User: The target is a DDE-type integrase/transposase/recombinase from the Bacteroidota/Chlorobiota group.

Target sequence: MWATDITYIPMKNGFMYLMAIIDLYSRYVVHWSVSNSMEAEWCTKVFKEAVERQGAPKILNTDQGSQFTSEVFSKAVLAHSQLSMDGKGRATDNAFIERLWRTVKYEKVYLEPPTDGVHLYHILHSFFDEYNHKRRHNSIEDDRPKDRYFSCNPPRNNQVRAA

Starting binder sequence: REIRMTVEEFIRFARFLYKRGNDRLPRVLDRLPDEGPPTNYKLVITTPDGETVHEIPLTEEEDRELREAIREFRRSQ

Modelled complex:
């Protein structure tokens, strides 16, 4: 089961949106992207890229945000997976992504504020690489996300990249 | 009615609120542009030159709470 959400990132001359898709079993960040808009077409592209690289999940979990309730996004998800939408305050599945946002913001972005989109991309690439490949979590038996994820989803063609 | 801060002050203020341990106001700050209440109150985040880069809509109660927290924060700086 995957979960996805969007947050914003303040920057010197603007802000950007960050979307991430996480595998709830392993805590692996499957894919992520930044954009200067929160359009449904962007969210759809991010999901399709994740599926193309990793295969489709059984279930994708979202909140009820307008970008996730759109026809273009929901059709793209339902072509591959079941779509589950949390009611407001559904604690368990959203809590992992909310914690991820807090970690991204308070460990990286707010300590090393981005100057532009290229700088933000490099901050996030470094953060998600460390998160996926080096960080251990007691909620997954003190494993690294990559270890649990790839034991169930072996890489096919050396696509080793931060999501 | 609006509260104004630069991005730099906003980041320091967000960290100040986070250290208090209650995440209610930090969640208000994370509100997306199309979320939240009617538009009579807002927090406006600017460049150093004063150009608006982000706005967070607030309820009247949230505006009051943020103003009090900002006063405390600015005193501590």
């Amino acid at each position: 089961m995957w979960a996805t959400d969007i947050t914003y990132i303040p920057m010197k001359n603007g802000f950007m949106y960050l979307m991430a898709i996480i595998d709830l079993y392993s805590r692996y960040v499957v894919h992520w992207s930044v954009s200067n808009s929160m359009e449904a077409e962007w969210c759809t592209k991010v999901f399709k890229e994740a599926v193309e690289r990793q295969g489709a999940p059984k279930i994708l979990n979202t909140d009820q945000g307008s970008q996730f309730t759109s026809e273009v996004f929901s059709k793209a998800v339902l072509a591959h997976s079941q779509l589950s939408m949390d009611g407001k305050g559904r604690a368990t599945d959203n809590a992992f992504i909310e914690r991820l946002w807090r970690t991204v913001k308070y460990e990286k972005v707010y300590l090393e504020p981005p100057t532009d989109g290229v700088h933000l991309y490099h901050i996030l690439h470094s953060f998600f690489d460390e998160y996926n490949h080096k960080r251990r979590h007691n909620s997954i038996e003190d494993d690294r996300p990559k270890d649990r994820y790839f034991s169930c989803n072996p890489p096919r063609n050396n696509q080793v990249r931060a999501a | 009615r609006e509260i104004r801060m630069t991005v730099e002050e906003f980041i320091r203020f967000a960290r100040f609120l986070y250290k208090r341990g209650n995440d209610r106001l930090p969640r208000v700050l994370d509100r997306l542009p199309d979320e939240g209440p009617p538009t009579n109150y807002k927090l406006v985040i600017t460049t150093p030159d004063g150009e608006t880069v982000h706005e967070i809509p607030l309820t009247e109660e949230e505006d009051r709470e943020l103003r009090e927290a900002i006063r405390e924060f600015r005193r501590s700086q």

All structures and binding effects here are predictions, with no binder made or tested.

Explain what V7->P, Y18->R and H54->L together do to binding.

Expert: They are predicted to impair it severely, leaving no reliable bound arrangement. In the starting binder, V7 grazes target P10, M11 and K12, Y18 rests on target Y106, and H54 lies against target Y8 and F15. Proline may distort the first helix, and arginine may be unwelcome near target R102 and K105, but the effects cannot be separated. The starting design remains the parent sequence.

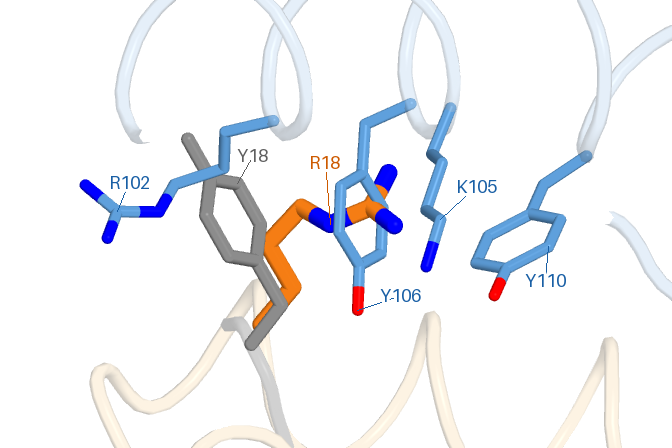
Y18->R laid onto the parent's pose near target R102, K105, Y106 and Y110, with the old side chain gray, the new one orange and target residues blue. Dashes in these pictures mark polar contacts in a single prediction; only those that persist from model to model count as bonds in the text.

User: Tell me whether Y18->S alone affects how the binder binds the target.

Expert: It doesn't appear to in the predictions. Serine still touches target Y106, suggesting that the large ring is dispensable here. Nearby, binder I11 replaces F10 against target P10. The parent sequence keeps Y18.

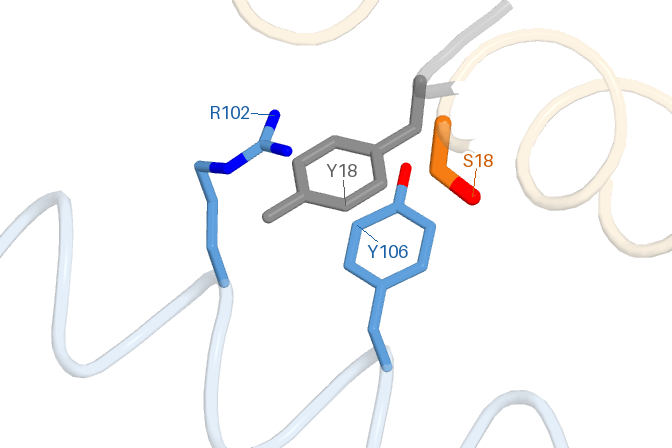
Y18->S beside target R102 and Y106.

User: Is the variant with Y18->F, L29->P and D30->N worse at binding than the parent sequence?

Expert: No, it is predicted to be equivalent. Binder F18 still meets target Y106, and P29 preserves the backbone hydrogen bond to target Y8. Binder D30's salt bridge with target K105 gives way to hydrogen bonds from N30 to target E98 and K105, plus contact with W101. Binder D23 and R27 lose their salt bridges too, so gains and losses may cancel. These substitutions are not kept.

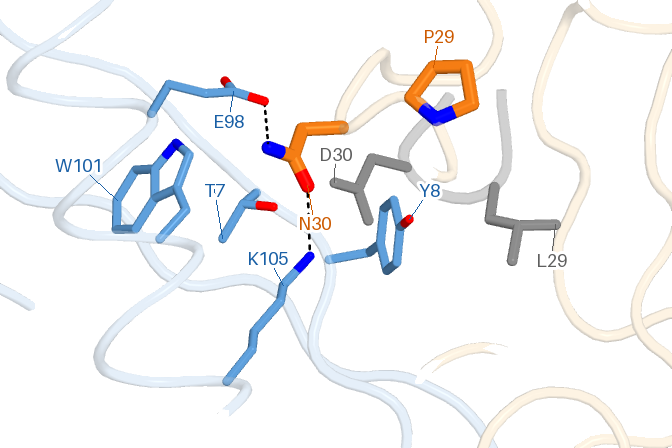
D30->N and L29->P with target T7, Y8, E98, W101 and K105.

User: Does P26->I reduce binding to the target?

Expert: No, it increases predicted binding. Proline in the binder's second helix makes no consistent target contact, whereas isoleucine rests against target R102. Arginine's long hydrocarbon stem offers a surface for a nonpolar side chain, and removing proline may also steady the helix. I26 joins the parent sequence.

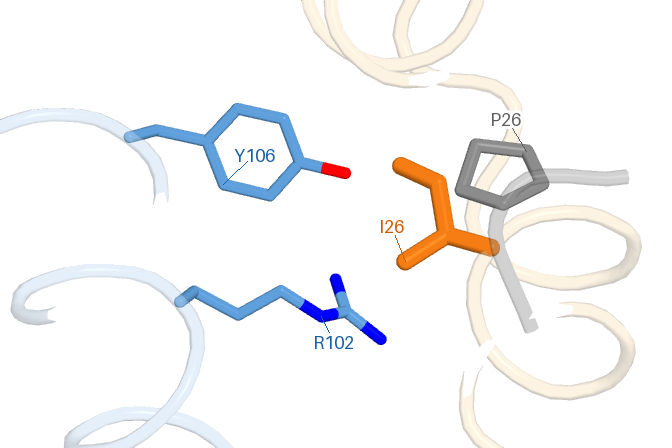
P26->I beside target R102 and Y106.

User: Report the expected binding outcome of H54->F relative to the parent sequence.

Expert: It is likely improved. Both side chains reach from the binder's third strand to target Y8 and F15. With the partners unchanged, the gain plausibly comes from placing a less polar ring against this aromatic patch. Binder D34 loses its hydrogen bond to target S66, but F54 is carried forward.

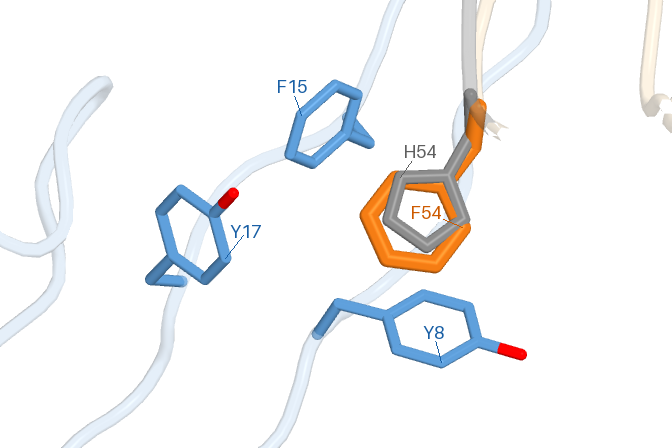
H54->F with target Y8, F15 and Y17.

User: Does the R27->L variant outperform the parent sequence at binding?

Expert: No, it is predicted to underperform badly, with no dependable placement on the target. Binder R27, on the second helix, lies against target E98, though also near the like charge of target R102. Leucine removes that repulsion, but a purely nonpolar side chain may suit this charged surface poorly. R27 stays.

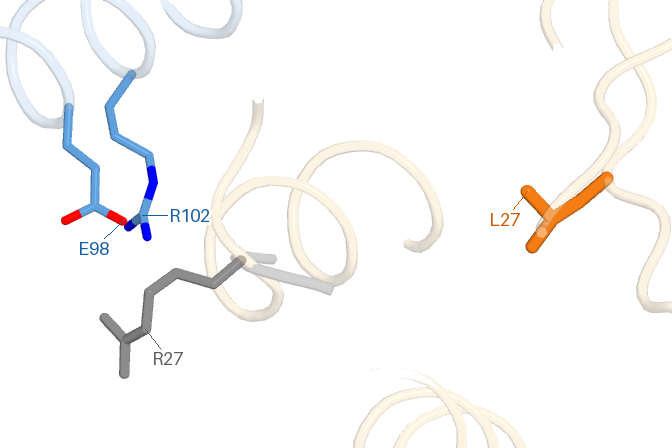
R27->L laid onto the parent's pose near target E98 and R102.

User: Explain what F54->R does to binding.

Expert: It sharply impairs predicted binding. Arginine still reaches target Y8 and F15, but it brings a charge to a patch that seems to prefer nonpolar partners. Binder V7 also loses contact with target P10 and M11, and binder F10 with target P10, suggesting that the disturbance spreads to the first helix. F54 stays.

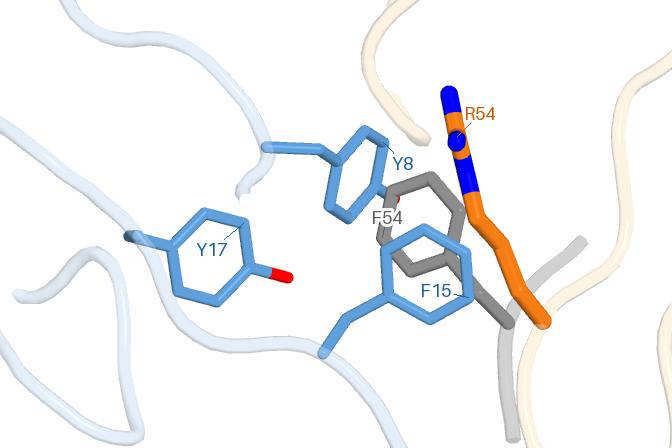
F54->R with target Y8, F15 and Y17.

User: Tell me whether A14->K, L32->I and F54->W together affect binding.

Expert: They seem to: predicted binding weakens greatly, and no convincing complex forms. In the parent sequence, A14 sits against target Y106 and Y110, loop residue L32 against target I6, T7 and M38, and F54 against target Y8 and F15. Lysine or tryptophan could crowd its site, and isoleucine branches closer to the backbone than leucine, but none is tested alone. All are discarded.

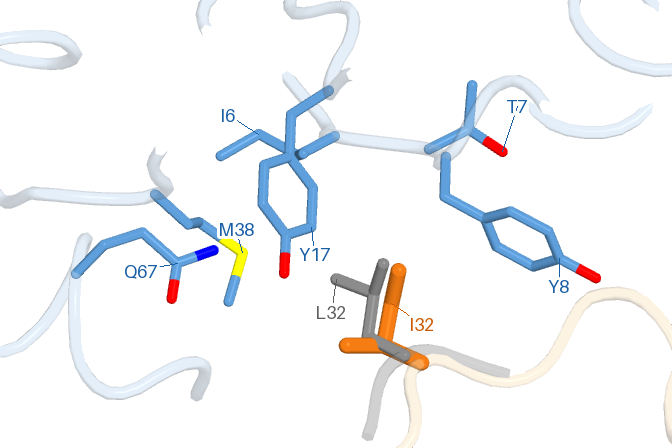
L32->I with target I6, T7, Y8, Y17, M38 and Q67.

User: Is the variant with Y18->E, I26->V and F54->H worse at binding than the parent sequence?

Expert: Yes, it is predicted to be much worse, and its position on the target is uncertain. The substitutions put a charge where binder Y18 meets target Y106, shorten binder I26 where it touches target R102 and Y106, and undo the favorable change at binder position 54. Earlier designs dock with H54, so that reversal alone seems an incomplete explanation. The parent sequence stands.

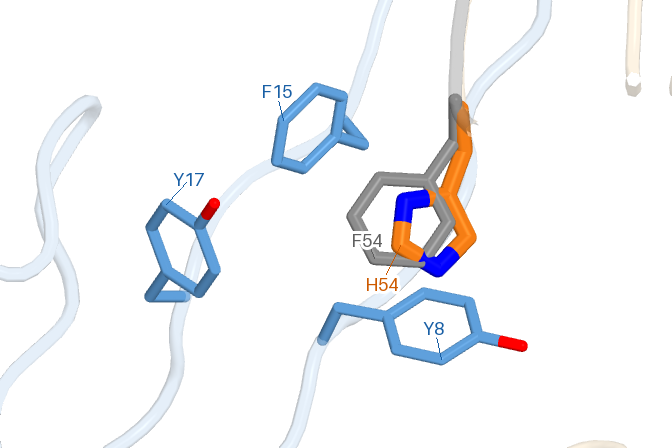
F54->H laid onto the parent's pose near target Y8, F15 and Y17.

User: Does T59->S reduce binding to the target?

Expert: No, predicted binding holds. Neither residue at this binder loop position makes lasting contact with the target, so losing a methyl group probably matters little. Binder V7 slips off target P10 without evident cost. T59 is retained.

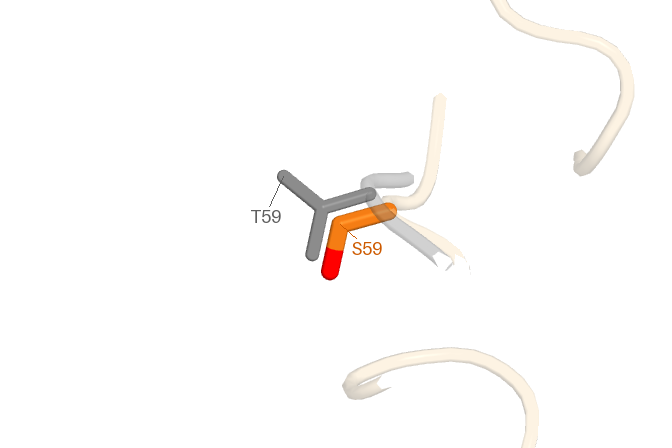
T59->S, with no target residue close enough to draw.

User: Report the expected binding outcome of P38->D relative to the parent sequence.

Expert: It is likely comparable. This binder loop position also lies clear of the target, so the new negative charge finds no partner there. The parent sequence keeps P38.

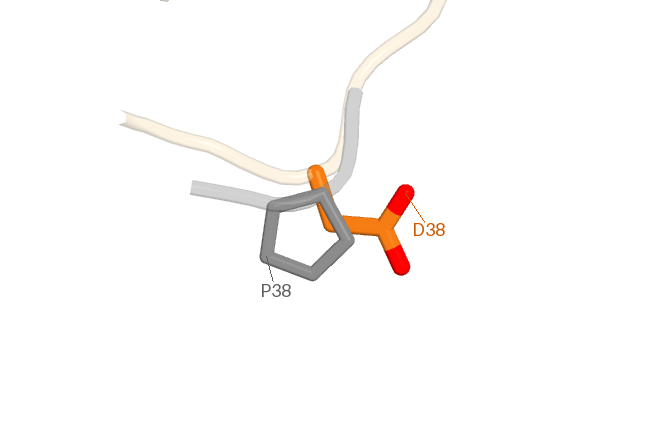
P38->D, with no target residue near enough to show.

User: Does the R15->I variant outperform the parent sequence at binding?

Expert: No, they are predicted to perform alike. Arginine and isoleucine both lean from the binder's first helix onto target Y110, which suggests that this contact depends on hydrocarbon surface more than on charge. R15 stays.

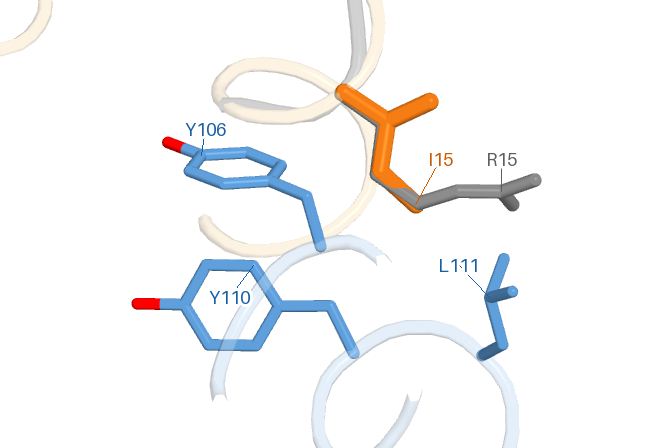
R15->I with target Y106, Y110 and L111.

User: Explain what R27->H does to binding.

Expert: It leaves predicted binding essentially unchanged. Histidine gives up the contact with target E98 and only brushes target R102. That E98 contact therefore seems dispensable, and its loss cannot by itself explain the leucine result. Polarity at this binder position may be what counts, though the contacts do not settle it. R27 is retained.

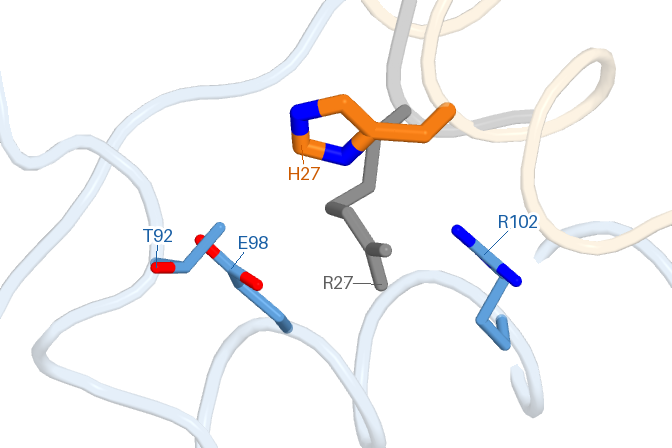
R27->H with target T92, E98 and R102.

User: Tell me whether F54->L affects how the binder binds the target.

Expert: It doesn't appear to in the models. Leucine covers target Y8 and F15 as phenylalanine does, so nonpolar character seems to matter more than an aromatic ring. This also makes H54->L an unlikely sole cause of the first variant's large drop. The parent sequence keeps F54.

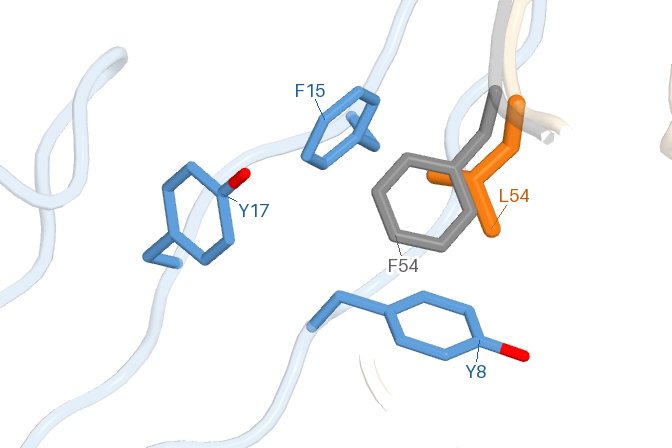
F54->L with target Y8, F15 and Y17.

User: Is the L32->M variant worse at binding than the parent sequence?

Expert: No, it is predicted to be equivalent. Methionine in this binder loop keeps target T7 and M38 as partners and trades I6 for Y8 and Y17. A flexible nonpolar chain apparently fills the site about as well as leucine. L32 stays.

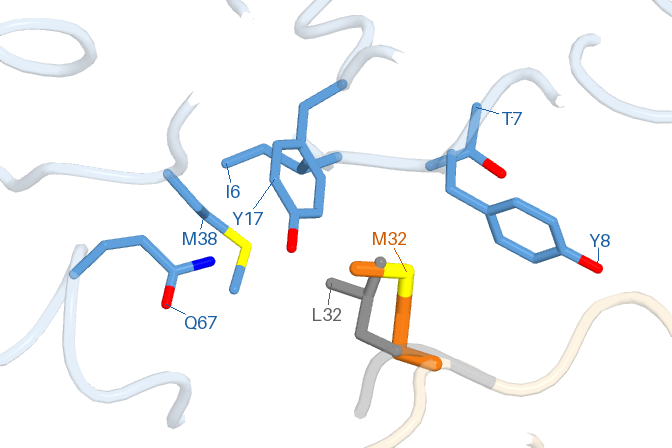
L32->M with target I6, T7, Y8, Y17, M38 and Q67.

User: Do D34->N, E35->I and T52->V together reduce binding to the target?

Expert: No, they increase predicted binding. All lie in binder loops. D34 grazes target M38, while N34 grazes target F15. E35 sits near the like charge of target D63, whereas I35 lightly touches target M38. Neither T52 nor V52 has a regular target contact, but neighboring binder V53 gains one with target N13. Relieving repulsion and lowering polarity beside a nonpolar patch may help, although no substitution can be credited individually. All three are carried forward.

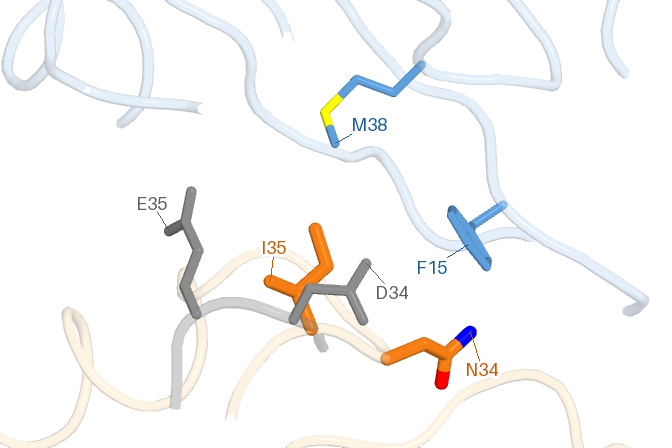
E35->I and D34->N near target F15 and M38, with the old binder laid onto the new pose.

User: Which design is best overall, and what does this target want from a binder?

Expert: The best carries P26->I, D34->N, E35->I, T52->V and H54->F. It is predicted to bind far better than the starting design, with a confidently modelled interface.

Final binder sequence: REIRMTVEEFIRFARFLYKRGNDRLIRVLDRLPNIGPPTNYKLVITTPDGEVVFEIPLTEEEDRELREAIREFRRSQ

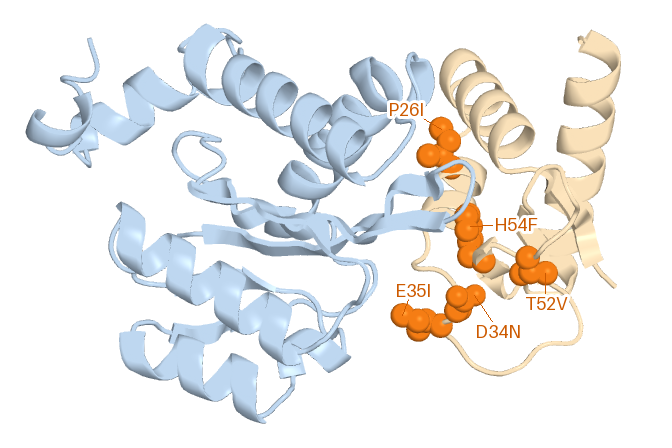
The whole final complex, with the target pale blue, the binder pale orange and side chains that differ from the start shown as orange spheres.

The predictions favor nonpolar cover over the target's strands. Binder position 54 suits phenylalanine or leucine against target Y8 and F15, and position 32 suits leucine or methionine near target T7, Y17 and M38. Binder P33 and V53 extend this cover, while the backbone of L29 hydrogen-bonds to target Y8.

The binder's first helix adds packing, with V7 and F10 on target P10, and I11, A14, R15 and Y18 along target Y106, Y110 and P113. Position 15 tolerates isoleucine and position 18 serine. On the second helix, the models favor isoleucine at 26 against target R102 and Y106, and a polar residue, arginine or histidine, at 27. Binder D23 and D30 pair with target R102 and K105, although a variant without those salt bridges fares about as well. Neutral residues at binder 34 and 35 and valine at 52 are favored as a group.

The clearest things the predictions advise against are arginine at binder position 54 and leucine at 27. Proline at 7, a charge at 18, lysine at 14 and tryptophan at 54 are suspect, but appear only alongside other substitutions. The changes tried at binder positions 38 and 59, away from the target, offer no predicted gain.